Substitutions in an antibody Fv against a Bacillales disulfide oxidoreductase

The antibody covers a surface of this disulfide oxidoreductase where helices meet neighboring loops, and where aromatic and aliphatic side chains lie beside exposed lysine and arginine. All structures and binding effects here were predicted by computation, and none was measured.

Target sequence: MSQSHPVIEVFGADIICASCVNAPSSKDTYEWLQAAISRKYPEQPFTIRYIDIEGVIDNERDQDYANRIQEDEFFYPLVLVNDEVVGEGYVQIKPVFTALESAGFVPTEE

Starting Fv: VH: EVQLQESGTELVKPGASVKISCKASGYTFTEYTDHWVKQRPEQGLEWIGYIDMENGDTKYNEKFKVKATLTADQSSSTAYMQLNSLTSEDSAVYFCKRTLKSFMALEYWGQGTTLTVSS VL: DIELTQSPSSLSASLGGKVTITCKASQDVDGDLGWYQHKPGKGPRLLIHYAILEQPGIPSRFRGSGSGRDYSFSISNLEGGDIATYYCLQYYGGYTFGGGTKLEIK

Co-folded model of the target and the binder:
């Protein structure tokens, strides 16, 4: 993994709450982000990770975010680009693209 | 499964008013907006306006700001569009659309309501 | 108000072929542009949003491209089920549909 590549992280849960009808799942958000970023920025490498906030977490930084979501500081899915929160809950795509372009991504002209 | 049911076909006289409904089934009010679209064969599709189903905020295409009034009934998950002072130019098919404003662009369409204004 | 000039107004093409429709905005819309398919007796169907992103379940033969003021939509490997009217929609400032393109397949 190149140290200059953007890192996108999606913190989420498998369980959709009963009152969150018709919301995308955290996994749907992760998969759609991967596809959308690849479509907009072809051949520009990035790392994307999914962190299950209810799963086994093996480092303090990820556990801290998971705890803060469980304490209602953030709503999942929580999306970060290079350690900056860019969205939570119903994630908007333009803040994600803006953060990637700030990190050096150049949109295709096609 | 989310479905939008519009009120049925309307035949009305010039000068009257009509209220078209759009009822959602399969979900509760959340972060959806309800949009209204006018379709005439020779003019294509025209956006009329939207209403935020949670808080009732509206926005209108300026062309329709006097013609149309959008309301919502949160208890029944129903949006309404009232059209006033009807003329033959208002004869059209009217669609409702419910959409999340997320990047996923989840949206659902009604079946359309045909309005005929004739003397 | 932002105007969209959609071209052509009608198209005729062969099964298995490819067509391209263009949509030019009166000002930069920053990729806030969608493409809809509309068949008689049905509500419109969103195919492409944010200029280039296919909706879930839309085949890759439907493709959007462009930026700024100039956008394109193409359909490859045309099938009979593609007979429809297609519209661009901008949502950068208000909501404006293009004039539509009727597609016929011989």
């Amino acid at each position: 993994m190149s140290q200059s590549h953007p890192v996108i992280e999606v913190f989420g849960a498998d369980i959709i709450c009963a009152s969150c009808v018709n919301a995308p799942s955290s996994k749907d958000t992760y998969e759609w982000l991967q596809a959308a970023i690849s479509r907009k920025y072809p051949e520009q490498p990035f790392t994307i990770r999914y962190i299950d906030i209810e799963g086994v977490i093996d480092n303090e930084r990820d556990q801290d975010y998971a705890n803060r979501i469980q304490e209602d500081e953030f709503f999942y899915p929580l999306v970060l680009v290079n350690d900056e929160v860019v969205g939570e809950g119903y994630v908007q795509i333009k803040p994600v693209f803006t953060a990637l372009e700030s990190a050096g991504f150049v949109p295709t002209e096609e | 499964e989310v479905q939008l049911q519009e009120s049925g076909t309307e035949l009305v006289k010039p000068g009257a008013s009509v209220k078209i409904s759009c009822k959602a089934s399969g979900y509760t009010f959340t972060e959806y907006t309800d949009h209204w679209v006018k379709q005439r064969p020779e003019q294509g599709l025209e956006w009329i306006g939207y209403i935020d189903m949670e808080n009732g905020d509206t926005k209108y295409n300026e062309k329709f700001k006097v013609k149309a009034t959008l309301t919502a009934d949160q208890s029944s998950s129903t949006a309404y569009m009232q059209l006033n002072s009807l003329t033959s130019e208002d004869s059209a098919v009217y669609f409702c659309k419910r959409t999340l404003k997320s990047f996923m662009a989840l949206e659902y369409w009604g079946q359309g309501t045909t309005l005929t204004v004739s003397s | 108000d932002i105007e969209l000039t959609q071209s052509p107004s009608s198209l005729s093409a062969s099964l298995g072929g490819k067509v391209t429709i263009t949509c030019k905005a009166s000002q930069d819309v920053d990729g806030d542009l969608g493409w809809y398919q509309h068949k008689p007796g049905k509500g419109p169907r969103l195919l492409i949003h944010y200029a280039i992103l296919e909706q879930p379940g839309i085949p890759s033969r439907f493709r959007g491209s462009g930026s700024g003021r100039d956008y394109s939509f193409s359909i490859s490997n045309l099938e009979g089920g593609d007979i429809a009217t297609y519209y661009c929609l901008q949502y950068y400032g208000g909501y404006t549909f293009g004039g539509g393109t009727k597609l016929e397949i011989k």

Antibody residues are marked HC (heavy chain) or LC (light chain) and numbered sequentially along each chain. Residues without a chain label belong to the target. The starting design served as the current lead until a trial surpassed it.

The first trial was LC Y50W, in CDR-L2, where the tyrosine packed against I93 and K94. The modelled interface deteriorated. Tryptophan kept I93 but lost K94, and LC R63 no longer packed against R39. The larger ring probably fitted this space less well.

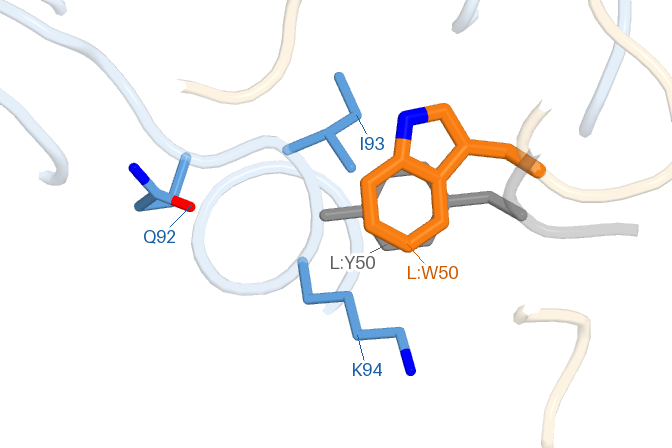
LC Y50W near target Q92, I93 and K94, with the old side chain gray, the new one orange and target residues blue. Dashes in these pictures mark polar contacts in a single prediction; only those that persist from model to model count as bonds in the text.

LC I52W replaced a CDR-L2 isoleucine that rested on R39 and K40. Computed binding fell sharply, and the complex could not be placed with confidence. The long stems of these basic residues can support an aliphatic side chain, but may leave too little room for an indole.

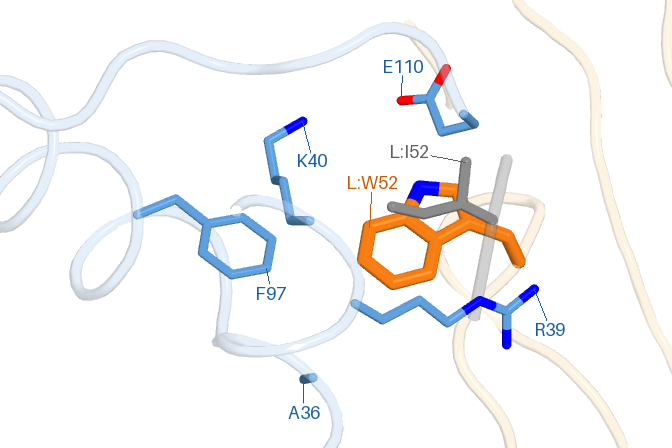
LC I52W with target A36, R39, K40, F97 and E110.

LC E54R reversed the charge of a CDR-L2 glutamate that formed a salt bridge with R39. The result was far inferior by the score. The arginine found no stable partner, the antibody shifted, and HC F103 lost its backbone hydrogen bond with V91. Repulsion from R39 is a plausible cause.

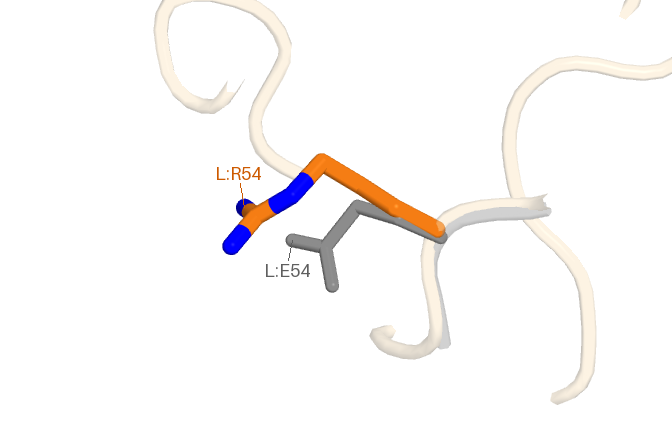
LC E54R, with the earlier antibody overlaid on the new pose and no target residue near enough to show.

The next trial combined HC K101Y + LC I52L. The CDR-H3 lysine made a backbone hydrogen bond to Q92, while the isoleucine lay against R39 and K40. Together they were computed to be unfavorable. Tyrosine preserved the Q92 bond, and leucine traded the packing for a backbone hydrogen bond to R39. This trial alone could not assign the loss to either substitution.

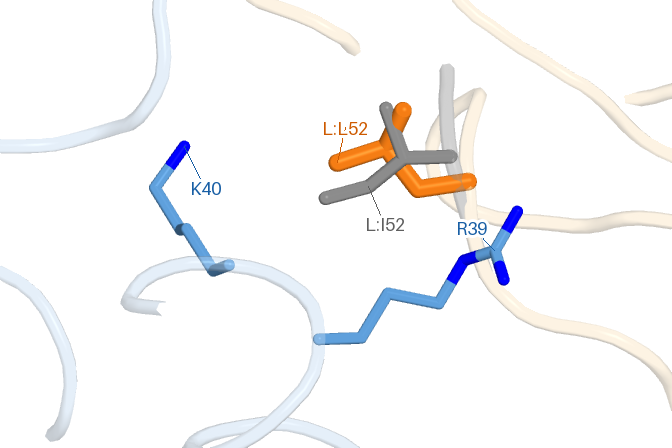
LC I52L beside target R39 and K40.

LC G31E added an acidic side chain at a CDR-L1 position with no consistent target contact. The score was essentially unchanged. Glutamate only grazed K40, forming no salt bridge. LC Y50 gained contact with F97, while HC F103 lost its hold on L33, V91 and Q92 in part, including the V91 hydrogen bond.

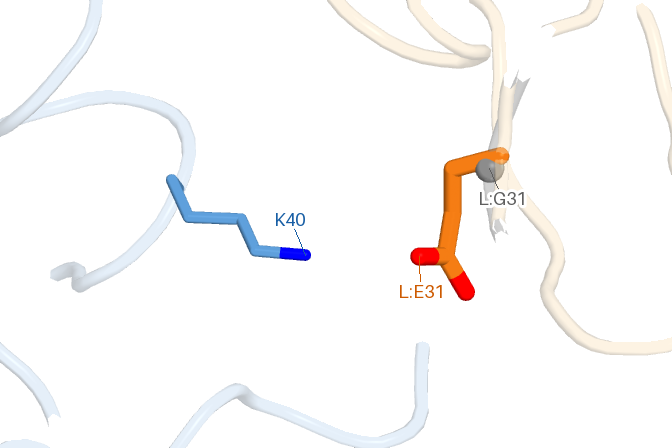
LC G31E near target K40.

In HC Y27S + LC D30N, the CDR-H1 tyrosine had only brushed V21 and N22, whereas the CDR-L1 aspartate held K94 through a salt bridge and a backbone hydrogen bond. Computed binding went down. Serine remained in faint contact, and asparagine kept the hydrogen bond without the salt bridge. The missing charge is a likely explanation, although the substitutions were not separated.

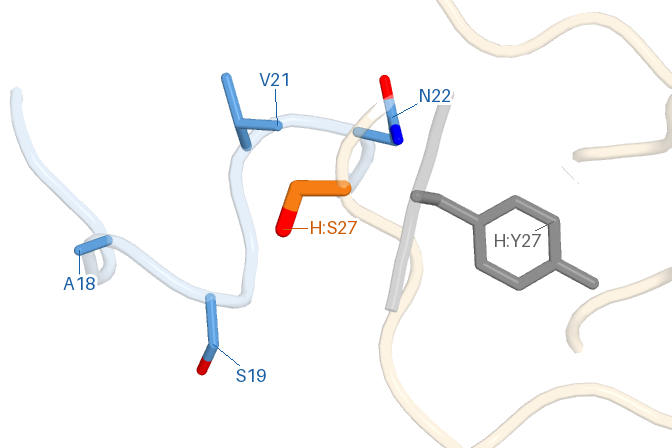
HC Y27S with target A18, S19, V21 and N22.

HC Y32H altered a CDR-H1 tyrosine in marginal contact with N22. The modelled interface was about as good as before. Histidine had no lasting contact, while HC T28 settled against S19, so the tyrosine apparently contributed little in this lead.

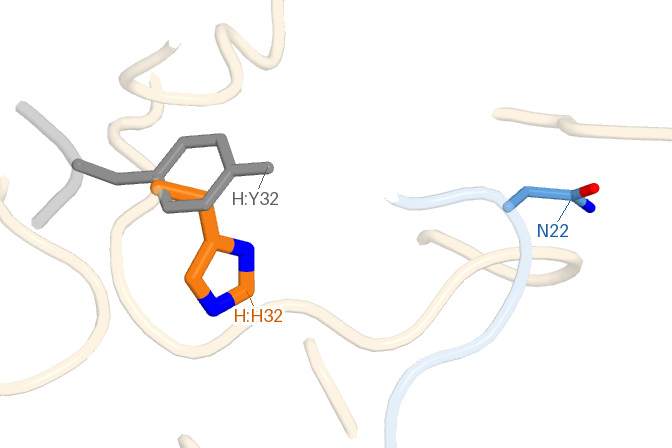
HC Y32H near target N22.

LC Y50P returned to the tyrosine lying against I93 and K94. It was computed to be strongly unfavorable, and no reliable binding pose emerged. Proline removes the aromatic surface and constrains the backbone. Taken with the tryptophan result, this suggested that tyrosine's size and shape suit the site.

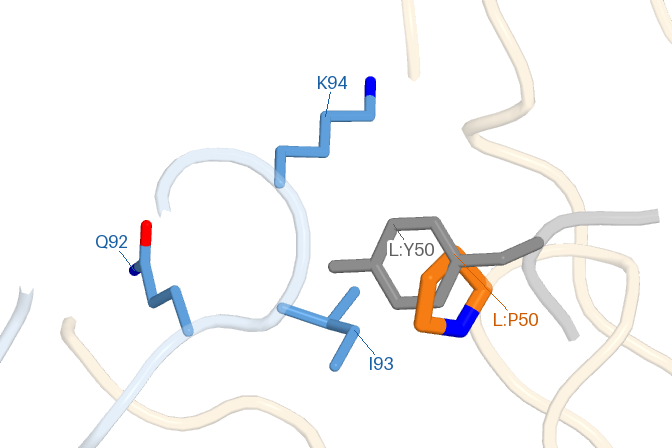
LC Y50P with target Q92, I93 and K94.

LC G93S changed a CDR-L3 glycine that had no regular contact with the target. Computed binding held level. Serine did not engage the target either, and the contacts that appeared on the heavy chain, with S19, A23 and D28, brought no net benefit.

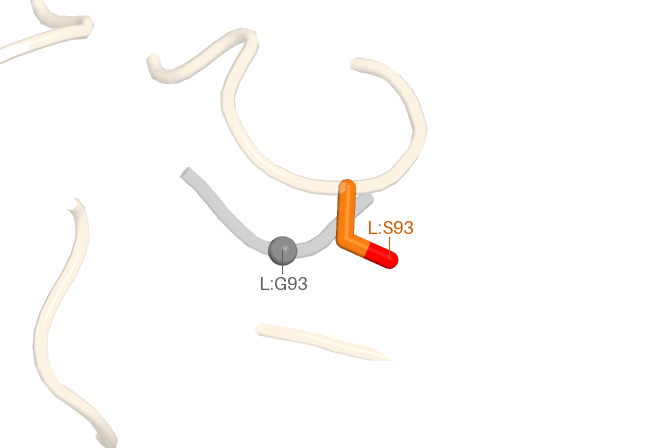
LC G93S, with no target residue close enough to show.

HC E31G removed a CDR-H1 side chain that packed against Y90. The modelled interface improved, and this design became the current lead. Glycine hardly reached Y90, but HC F29 now packed against A23 and Y90, and HC E54 in CDR-H2 hydrogen-bonded to Y90. Removing the glutamate may have let these neighbors approach the ring.

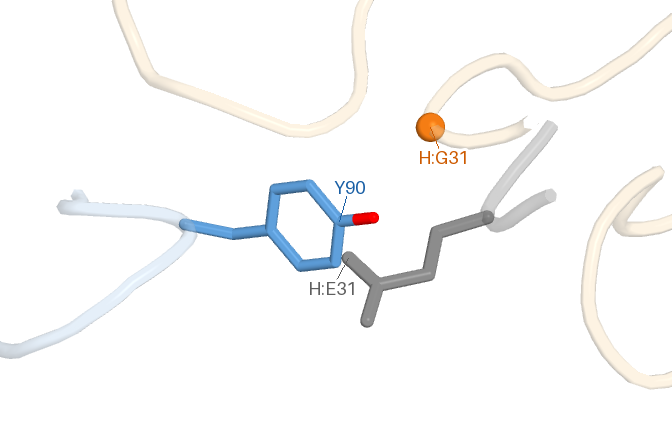
HC E31G beside target Y90.

HC K101Y was then tried alone on this lead, in which the lysine packed against Y90 as well as bonding to Q92. It proved far inferior by the score. The Q92 bond survived, but the tyrosine did not pack against Y90, and HC E54 lost that residue too. A flexible lysine stem seems to fit beside the ring better than a second aromatic, which may also explain the earlier pair containing this substitution.

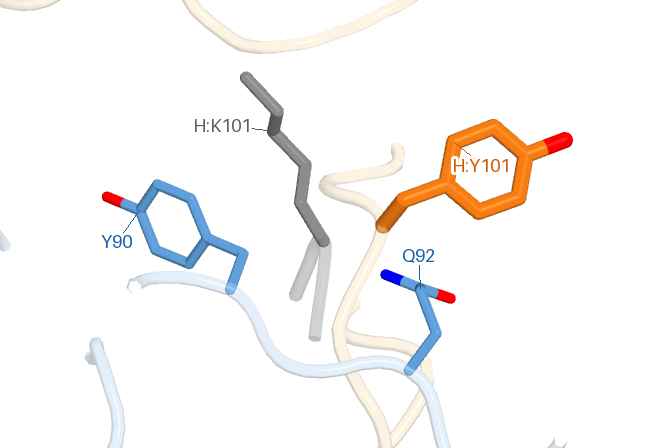
HC K101Y with target Y90 and Q92.

HC S102Y + LC D32E enlarged both a CDR-H3 serine lying against Y90 and a CDR-L1 aspartate salt-bridged to K94. The modelled interface deteriorated severely, leaving no trustworthy pose. Crowding at Y90 or a misplaced carboxylate at K94 could each have been responsible.

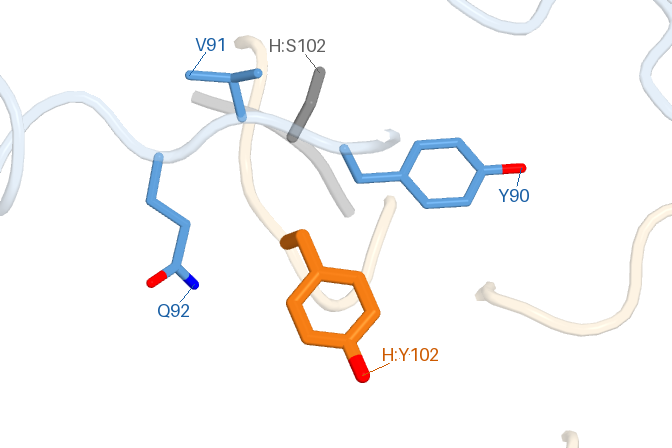
HC S102Y with target Y90, V91 and Q92.

HC L100Y replaced a CDR-H3 leucine that packed against P24. Computed binding went up, and the substitution joined HC E31G in the current lead. Tyrosine spanned A23, P24 and Y90, and HC Y32 moved against N22, although HC F29 lost its packing on A23 and Y90. The broad ring probably covered this patch between loops more fully, as aromatics often pack well against proline.

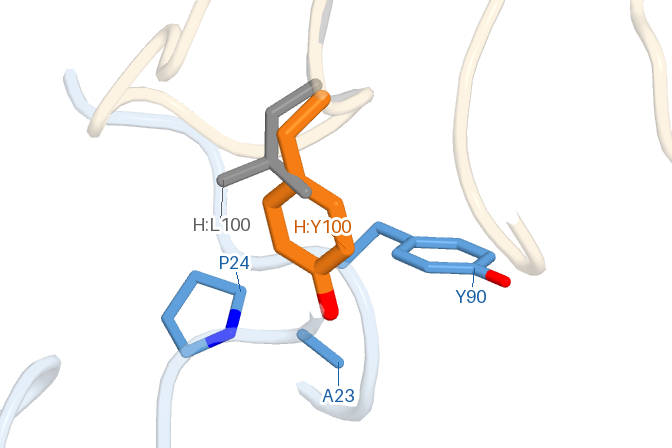
HC L100Y with target A23, P24 and Y90.

LC D30S shortened the aspartate that packed against K94 and held it by a salt bridge and a backbone hydrogen bond. Computed binding dropped steeply, and the pose became uncertain. As with asparagine, the negative charge was gone, supporting the inference that K94 needs an acidic partner here.

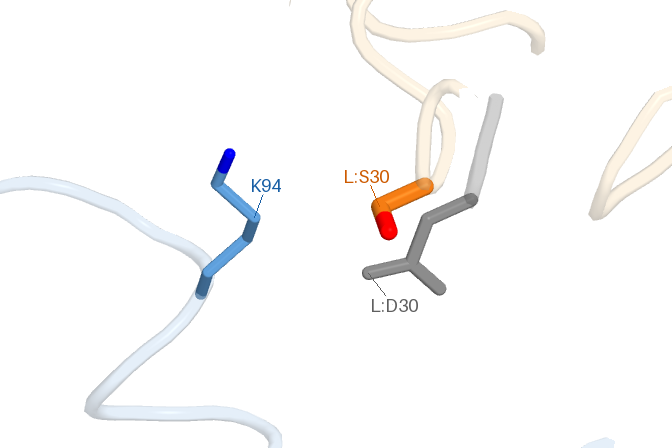
LC D30S beside target K94.

In HC Y27V + LC I52L, the tyrosine packed against V21, and the isoleucine lay on R39 and K40 with a backbone hydrogen bond to R39. The pair was superior by the score and was carried forward. Valine only skimmed S19, V21 and N22, while leucine retained the isoleucine's contacts. LC S65 gained packing against E110, but HC Y32 lost its packing on N22 and LC E54 its salt bridge with R39. These contacts do not clearly explain the gain, and neither substitution can be credited alone.

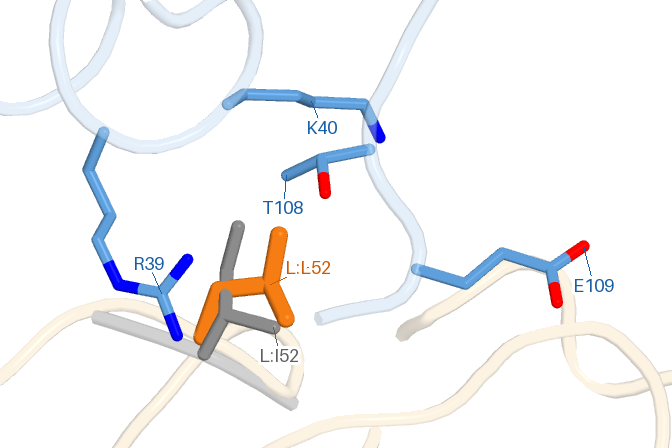
LC I52L with target R39, K40, T108 and E109.

The best design overall carried HC Y27V + HC E31G + HC L100Y + LC I52L. It was far superior to the start by the score, and its interface was predicted with confidence.

Final Fv: VH: EVQLQESGTELVKPGASVKISCKASGVTFTGYTDHWVKQRPEQGLEWIGYIDMENGDTKYNEKFKVKATLTADQSSSTAYMQLNSLTSEDSAVYFCKRTYKSFMALEYWGQGTTLTVSS VL: DIELTQSPSSLSASLGGKVTITCKASQDVDGDLGWYQHKPGKGPRLLIHYALLEQPGIPSRFRGSGSGRDYSFSISNLEGGDIATYYCLQYYGGYTFGGGTKLEIK

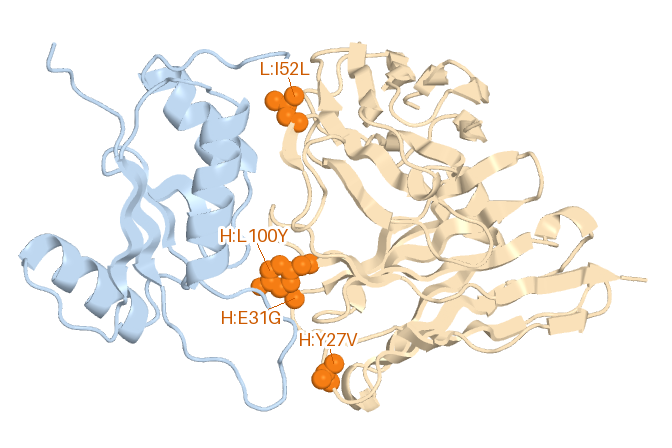
The final complex, with the target pale blue, the antibody pale orange and side chains that differ from the start as orange spheres.

For this target, the predictions favor a hydrophobic CDR-H3 core. HC F103 covered W32, L33 and V91 through I93, with HC M104 and HC L106 against P24 and W32, though these residues were never varied. Around Y90, the models prefer tyrosine at HC 100, glycine at HC 31 and lysine at HC 101, with HC E54 supplying a hydrogen bond and HC S102 best left small on the limited evidence.

On the light chain, they favor aspartates at LC 30 and LC 32 facing K94, tyrosine at LC 50 against I93, and a medium aliphatic residue at LC 52 along R39 and K40. Framework residues LC 63 to LC 67 extended the final interface toward E109 and E110. The predictions argue against neutralizing LC D30, placing bulky rings at LC 52 or HC 101, and using tryptophan or proline at LC 50. They also disfavor arginine at LC 54, even though the glutamate's salt bridge with R39 was absent from the final model.